Q: An aspartate sits on a helix of YkfI, a toxin from Enterobacterales, among leucines and alanines, and a nanobody is designed against that surface. The target sequence, possibly just one domain, is: MMQTQQFWQATASALLARHFGLTLNDTDLCDEACVDALQKAGIKPFEAINDLVDKYHLTHLDGAAYRPRSPYLTAADELIAGLEAGATLGFIGHP

The starting nanobody is: QVQLQESGGGLVQPGGSLRLSCAASGTMADILILGWYRQAPGKERELVASIYSDGRTWYAESVEGRFTISRDNVKNTLYLQMNSLKPEDTAMYYCRDFGSNSWGQGTQVTVSS

Structure prediction before any mutation:
């Protein structure tokens, strides 16, 4: 298993918090059965979150009051979130 | 709110085929991932197939190659084509919308000689 469910959810959590100020519990992704089904089908965290962006019309946290940032995440956003998640879970970033 | 209704179950001989349908009351375009579960008497409910909004699929090892999941977003319908049925496939089959955590009421599939 190249990516555990724990790592998948930690990455999703980091993406939600960083870009939208949300937690897993604010979304469908708190449901472990939903996450398991997504992971089994090969769906990456950022892909699932982009569908939530469309479903719930999410807006990106950006700090610019007059110019909203694109709400869609990229694979690069997920790479950064995955490094954060790995450090949190003890896979990387020790010492 | 999405409501789901299964149909197409029945009694079939081993080696036979059935096609299950699950009609959704909402729009399938708003449904992230759909799945078929089954529950045999005395066993836990298990996921047998799932399909994501872009068409990517997953199958449990016990049904891979025999079952095919598909979705028709125009008809708001999820399908499970079941071929080469075995007595072990006997169960109540449920469709599920993972996004809304909605379940159907189930449709019975019985495979007996």
């Amino acid at each position: 298993m190249m990516q555990t469910q724990q790592f998948w959810q930690a990455t999703a959590s980091a993406l939600l918090a960083r870009h939208f100020g949300l937690t897993l519990n604010d979304t469908d992704l708190c449901d472990e059965a939903c996450v398991d089904a997504l992971q089994k089908a090969g769906i990456k965290p950022f892909e699932a979150i982009n569908d939530l962006v469309d479903k719930y019309h999410l807006t990106h946290l950006d700090g610019a009051a007059y110019r909203p940032r694109s709400p869609y995440l990229t694979a690069a956003d997920e790479l950064i979130a995955g490094l954060e998640a790995g450090a949190t879970l003890g896979f990387i970033g020790h010492p | 709110q999405v409501q789901l209704q299964e149909s197409g179950g029945g009694l079939v001989q081993p080696g036979g085929s059935l096609r299950l349908s699950c009609a959704a009351s909402g729009t399938m375009a708003d449904i992230l991932i759909l799945g078929w579960y089954r529950q045999a008497p005395g066993k836990e409910r298990e996921l047998v197939a799932s399909i994501y909004s872009d068409g990517r699929t997953w199958y449990a090892e016990s049904v891979e190659g025999r079952f095919t999941i598909s979705r028709d977003n125009v008809k708001n319908t999820l399908y499970l084509q079941m071929n080469s049925l075995k007595p072990e496939d006997t169960a109540m089959y449920y469709c599920r919308d993972f996004g809304s955590n909605s379940w159907g009421q189930g449709t019975q599939v019985t495979v007996s000689s």

How should I read what follows?

A: Every structure and binding outcome is a prediction, with nothing measured. Numbering runs sequentially along each chain, not by an antibody scheme. Substitutions are always in the binder, and the residues they touch are the target's. Each mutant is made from and compared with the template, the best design so far.

Q: Leu32, in CDR1, lies against the target's Leu38 and that aspartate, Asp51. Does Leu32Met weaken the interaction?

A: No, it is predicted to tighten, and this mutant becomes the template. Met32 keeps both contacts and adds Leu29, Ala48 and Leu52. Its longer, flexible side chain probably reaches further into this nonpolar patch between helices.

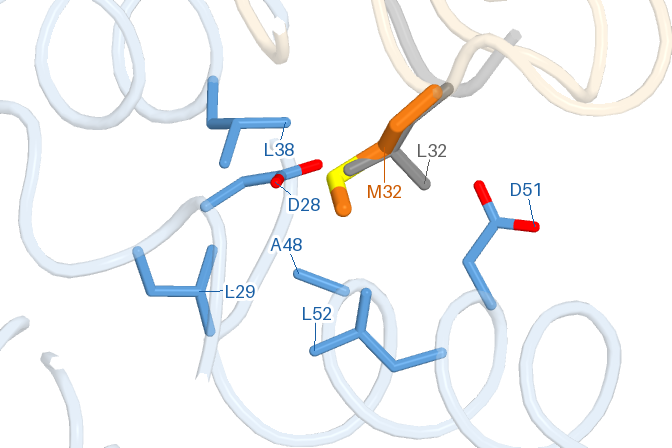
Leu32Met near the target's Leu29, Leu38, Ala48, Asp51 and Leu52, with the old side chain gray, the new one orange and target residues blue. The close-ups each come from a single predicted structure, whose polar contacts are dashed; some don't hold up in repeat predictions, and the text doesn't count them.

Q: Tyr52, in CDR2, rests on Leu38, Ile43 and Asp51 and hydrogen-bonds to the backbone of Glu47. Would Tyr52Ser lose grip?

A: Yes, its predicted grip loosens greatly, and no reliable bound arrangement emerges. Serine keeps a hydroxyl, but likely can neither cover those nonpolar side chains nor reach the backbone.

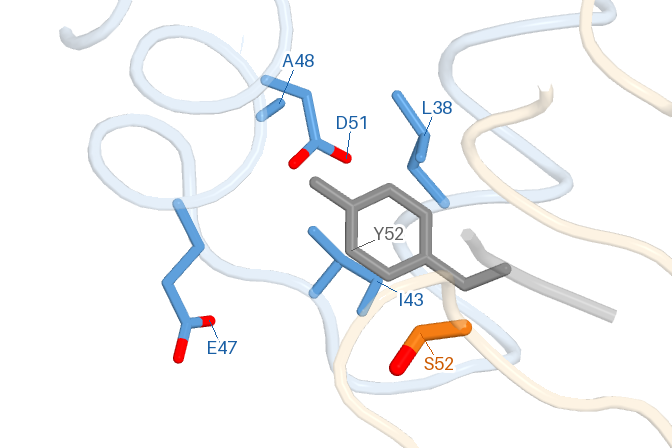
Tyr52Ser with the target's Leu38, Ile43, Glu47 and Asp51.

Q: Met32 occupies its nonpolar patch, and Trp58, in CDR2, leans on Lys40 and Ala41. Good or bad for binding: Met32Leu with Trp58Tyr?

A: Very bad, by prediction, with no dependable docking. The starting design docks with Leu32 and differs from this mutant only at 58, which implicates Trp58Tyr. Tryptophan's broader ring may be needed against that helix end.

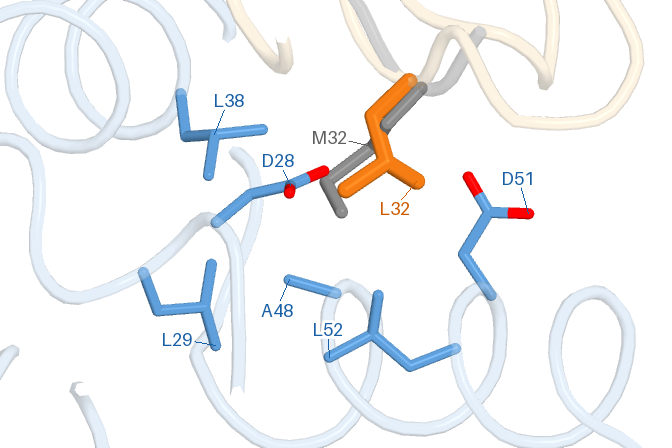
Met32Leu, overlaid on the template's pose, near the target's Leu29, Leu38, Ala48 and Leu52.

Q: In CDR3, Arg96 grazes Asp31 and Ala33, while Phe98 covers Ala33, Cys34 and Ala37. Is Arg96Lys with Phe98Val a gain-of-affinity pair?

A: No, it reduces predicted affinity. Lys96 finds no lasting partner, and Val98 reaches only Ala37. Small target side chains leave a shallow surface that probably suits a wide ring, though either substitution could cause the loss.

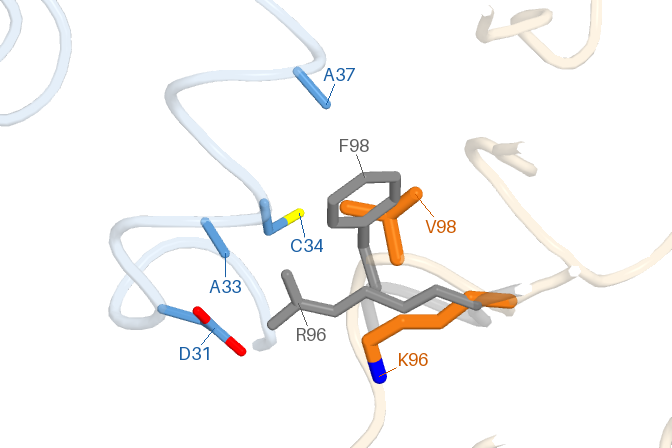
Arg96Lys and Phe98Val with the target's Asp31, Ala33, Cys34 and Ala37.

Q: Asp30, in CDR1, makes a backbone hydrogen bond with Lys55, and Thr57, in CDR2, just brushes Ala41. Does Asp30Tyr with Thr57Tyr impair binding?

A: No, predicted binding improves, and both enter the template. Tyr30 lies against Lys55, Tyr57 still only brushes Ala41, and Trp58 loses its Ala41 contact. A ring resting on lysine's hydrocarbon stem is a plausible gain, but the pair leaves the credit unassigned.

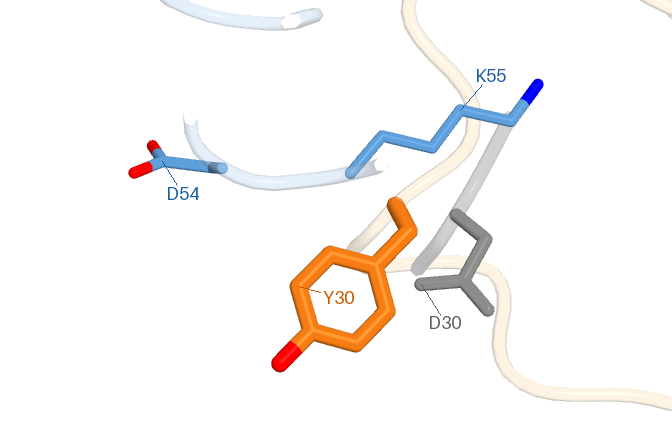
Asp30Tyr with the target's Asp54 and Lys55.

Q: Met32 now touches Leu38, Ala48, Asp51 and Leu52. Arg56, in CDR2, hydrogen-bonds to the Gly42 backbone, lies along Ile43 and forms a salt bridge with Glu47. I need a binder at least as good as the template. Does Met32Phe with Arg56Ser clear that bar?

A: No, it is predicted to fall far short, with no credible complex. A rigid ring may crowd the patch, or serine may fail to replace arginine's varied interactions.

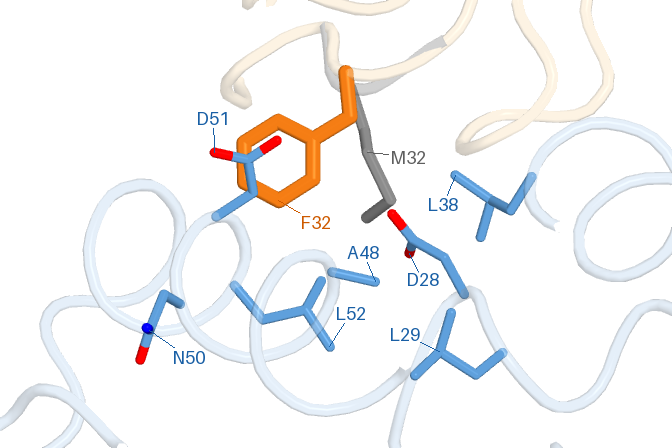
Met32Phe, overlaid on the template's pose, near the target's Leu38, Ala48, Asp51 and Leu52.

Q: Met32 has those same neighbors, and Ser53, in CDR2, hydrogen-bonds to Asp51. Does Met32Val with Ser53Glu weaken the interaction?

A: Yes, severely in the prediction, and the binder's placement becomes uncertain. Valine has less reach, and glutamate would bring negative charge toward Asp51. Either could be responsible.

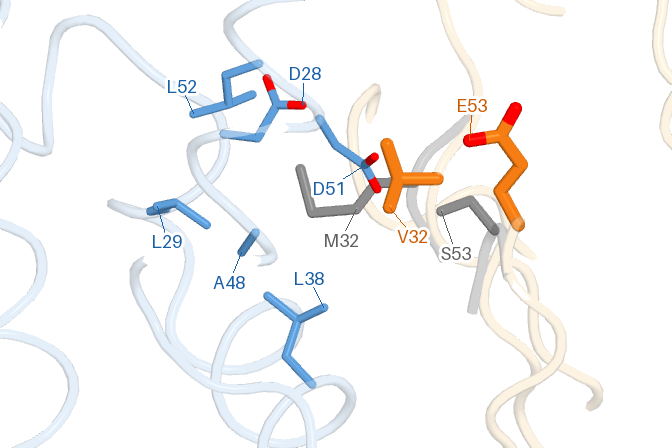
Met32Val and Ser53Glu, overlaid on the template's pose, near the target's Leu38, Asp51 and Leu52.

Q: Ser53 has its bond to Asp51, and Gly99, in CDR3, skims Asp28. Would Ser53Leu with Gly99Arg lose grip?

A: Yes, the modelled grip loosens sharply, leaving no trustworthy pose. Leucine cannot hydrogen-bond to a carboxylate, and arginine, although opposite in charge to Asp28, may not fit where glycine sits.

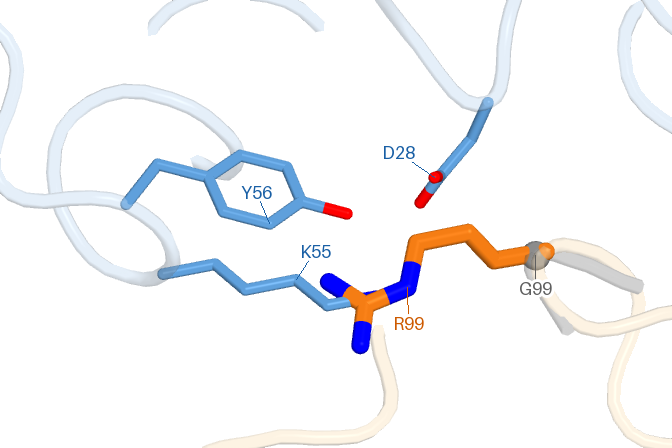
Gly99Arg, overlaid on the template's pose, near the target's Asp28, Lys55 and Tyr56.

Q: Ile33, in CDR1, sits on Ala37 and Leu38, and Gly99 is still at the edge of Asp28. Good or bad: Ile33Met with Gly99Arg?

A: Predicted to be very bad, again without a settled complex. Sharing Gly99Arg with the previous mutant makes it a suspect, but does not clear Ile33Met.

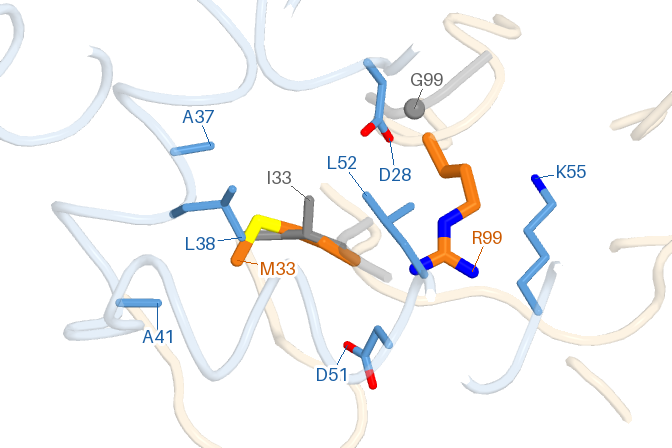
Ile33Met and Gly99Arg with the target's Asp28, Ala37, Leu38 and Lys55.

Q: At the same positions, is Ile33Leu with Gly99Ser a gain-of-affinity pair?

A: No, computed affinity drops a long way. Leu33 still touches Ala37 and Leu38, Ser99 makes a backbone hydrogen bond with Lys55, and Met32 loses Leu52. These shifts hardly explain so large a drop. Isoleucine's shape or glycine's backbone freedom may matter.

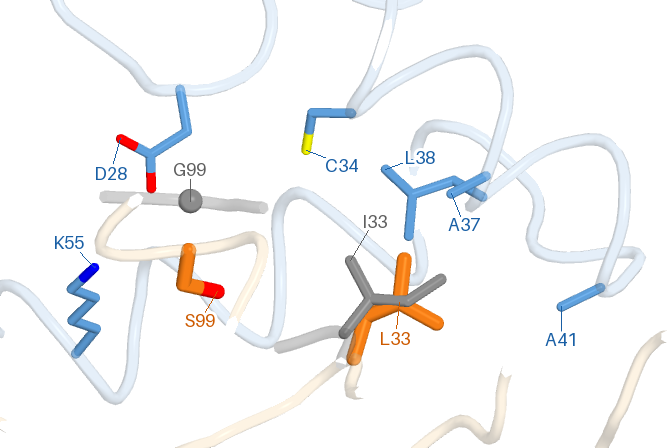
Ile33Leu and Gly99Ser with the target's Asp28, Ala37, Leu38 and Lys55.

Q: Met28, in CDR1, has no persistent target contact, while Ser53 bonds to Asp51. Does Met28Ile with Ser53Lys impair binding?

A: No, it improves predicted binding, and both join the template. Ile28 stays off the target, while Lys53 lies against Asp51 and forms a salt bridge with it. Met32 loses Leu52, and Tyr52 loses its bond to the Glu47 backbone. Charge pairing is the likeliest gain, consistent with the poor mutants carrying glutamate or leucine here, though Ile28 could help indirectly.

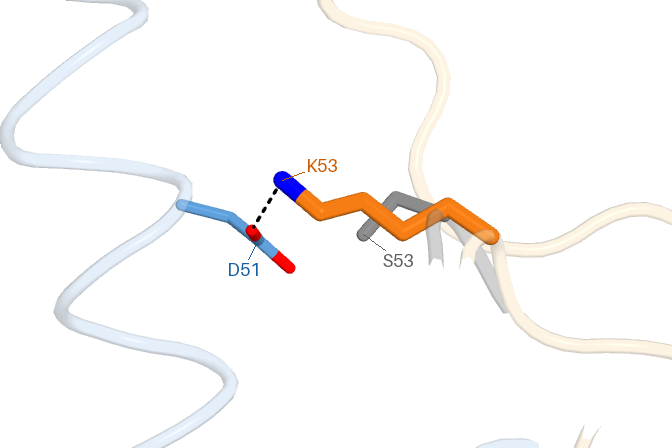
Ser53Lys with the target's Asp51.

Q: Ile33 sits on Ala37 and Leu38, and Phe98 on Ala33, Cys34 and Ala37. Does Ile33Leu with Phe98Ile at least match the template?

A: No, it is expected to fall well short. Leu33 keeps its partners, but Ile98 misses Ala33. The binder's Leu47 picks up Ala37, while Tyr52 comes off Leu38 and Lys53 no longer nestles against Asp51. Losing the ring may unsettle the fit, although Ile33Leu also appears in an earlier poor mutant.

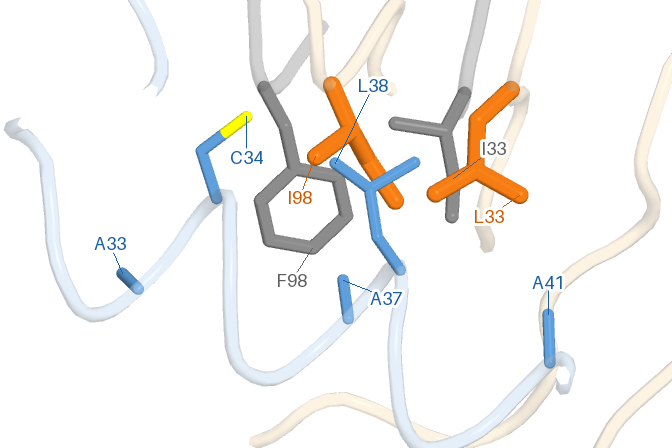
Ile33Leu and Phe98Ile with the target's Ala33, Cys34, Ala37 and Leu38.

Q: Tyr30 now rests on the target's Asp54 and Lys55. Does Tyr30Pro weaken the interaction?

A: Yes, the predicted interaction weakens. Pro30 makes no sustained contact. This single substitution suggests that the tyrosine contributes, though proline may also distort the loop.

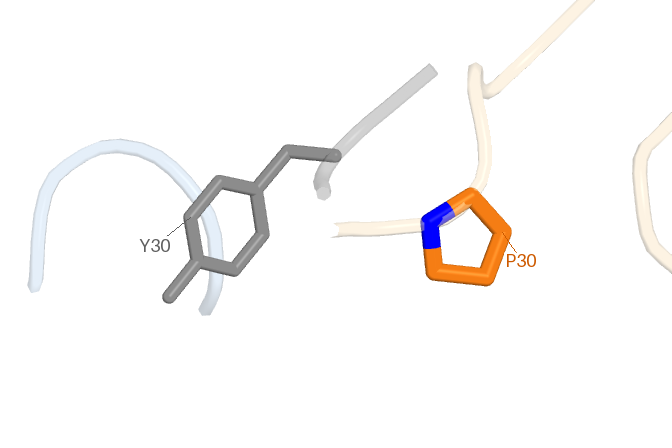
Tyr30Pro, with the template overlaid on the new pose and no target residue near enough to draw.

Q: In CDR3, Gly99 lightly touches Asp28 and Cys34, and Asn101 grazes Asp31. Would Gly99Thr with Asn101Ile lose grip?

A: Yes, its predicted grip is much looser. Thr99 presses on Asp28, Ile101 has no stable contact, and Tyr30 leaves the target's Asp54. Yet Met32 regains Leu52, Tyr52 recovers its backbone bond, and the binder's own Asp54 moves away from the like-charged Glu47. The contacts do not explain the loss, but every mutant replacing Gly99 so far fares badly.

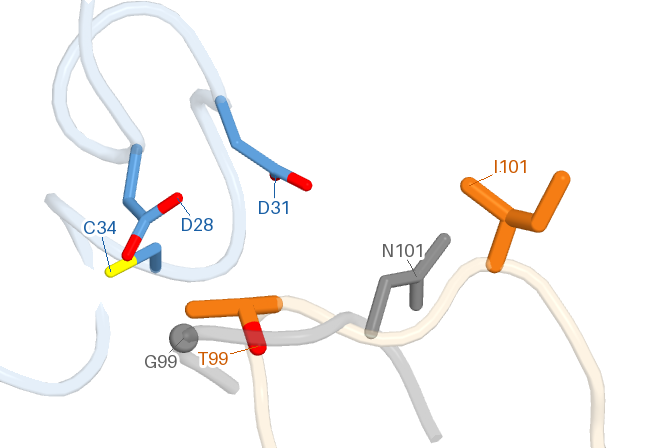
Gly99Thr and Asn101Ile with the target's Asp28, Asp31 and Cys34.

Q: Tyr30 has its contacts with the target's Asp54 and Lys55, and Asn101 skims Asp31. Good or bad: Tyr30Arg with Asn101Val?

A: Very bad in the prediction, which finds no convincing pose. Arginine might be repelled by Lys55, or a nonpolar residue might suit position 101 poorly.

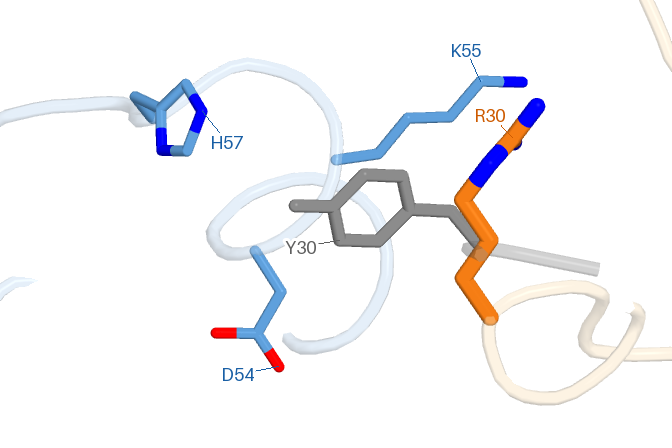
Tyr30Arg, overlaid on the template's pose, near the target's Asp54, Lys55 and His57.

Q: Arg56 engages Gly42, Ile43 and Glu47, and Arg96 now forms a salt bridge with Asp31. Is Arg56Ala with Arg96Trp a gain-of-affinity pair?

A: No, predicted affinity falls steeply, and no reliable docking remains. Both substitutions remove a positive partner for an acidic residue, a likely cost that cannot be divided between them.

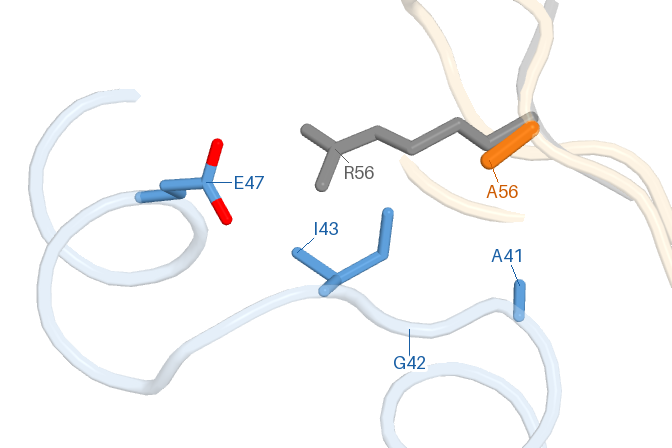
Arg56Ala, overlaid on the template's pose, near the target's Gly42, Ile43 and Glu47.

Q: Tyr57 makes only glancing contact with Lys40 and Ala41. Does Tyr57Phe impair binding?

A: No, predicted binding is about the same, and the template keeps tyrosine. Phe57 brushes the same residues, so the hydroxyl seems to matter little.

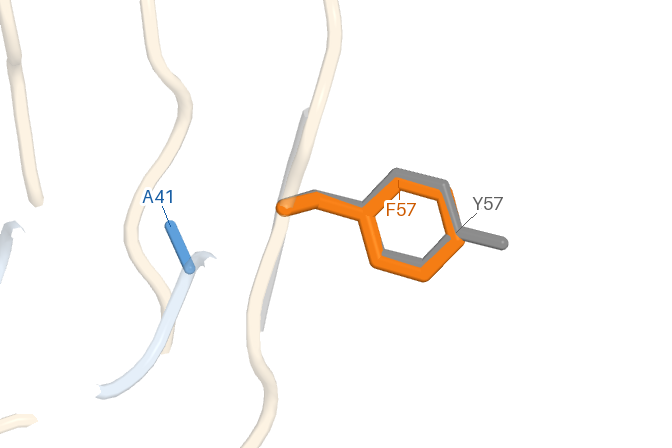
Tyr57Phe with the target's Ala41.

Q: Which design comes out best overall?

A: The one carrying Met28Ile, Asp30Tyr, Leu32Met, Ser53Lys and Thr57Tyr. It is predicted to bind far better than the start, with a confidently modelled interface. Its sequence is: QVQLQESGGGLVQPGGSLRLSCAASGTIAYIMILGWYRQAPGKERELVASIYKDGRYWYAESVEGRFTISRDNVKNTLYLQMNSLKPEDTAMYYCRDFGSNSWGQGTQVTVSS

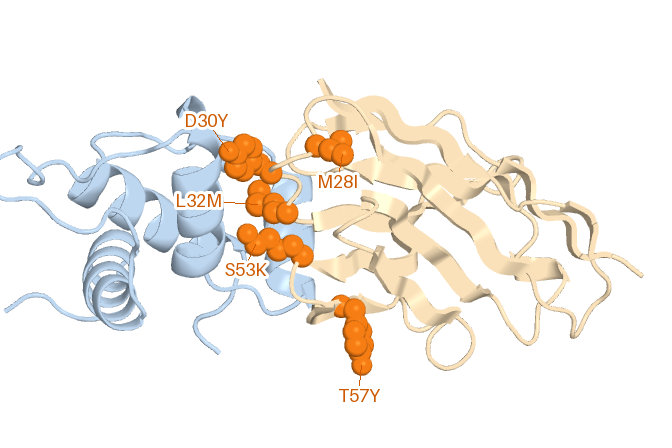
The final complex, with the target pale blue, the binder pale orange and side chains that differ from the start as orange spheres.

Q: What does this target want from a binder?

A: The predictions favor nonpolar cover on its helices, flanked by positive charges. The binder's Tyr52 spans Leu38 and Ile43 and hydrogen-bonds to Asp51, and serine is a poor replacement. Ile33 sits on Ala37 and Leu38. Methionine is preferred to leucine at 32, although its only firm contact in the final model is Asp51. Aromatic rings suit the shallower surfaces: Phe98 on Ala33, Cys34 and Ala37, Trp58 on Lys40, and Tyr30 on the target's Asp54 and Lys55. Lys53, Arg56 and Arg96 pair with Asp51, Glu47 and Asp31, respectively, while position 57 accepts tyrosine or phenylalanine.

The predictions discourage shrinking the rings at 52, 58 and 98, putting proline at 30, placing an acidic or nonpolar residue at 53, and replacing the arginines, Ile33, Gly99 or Asn101. Most of those warnings come from paired substitutions, so they are less certain than the lessons of the single substitutions at 30, 32 and 52.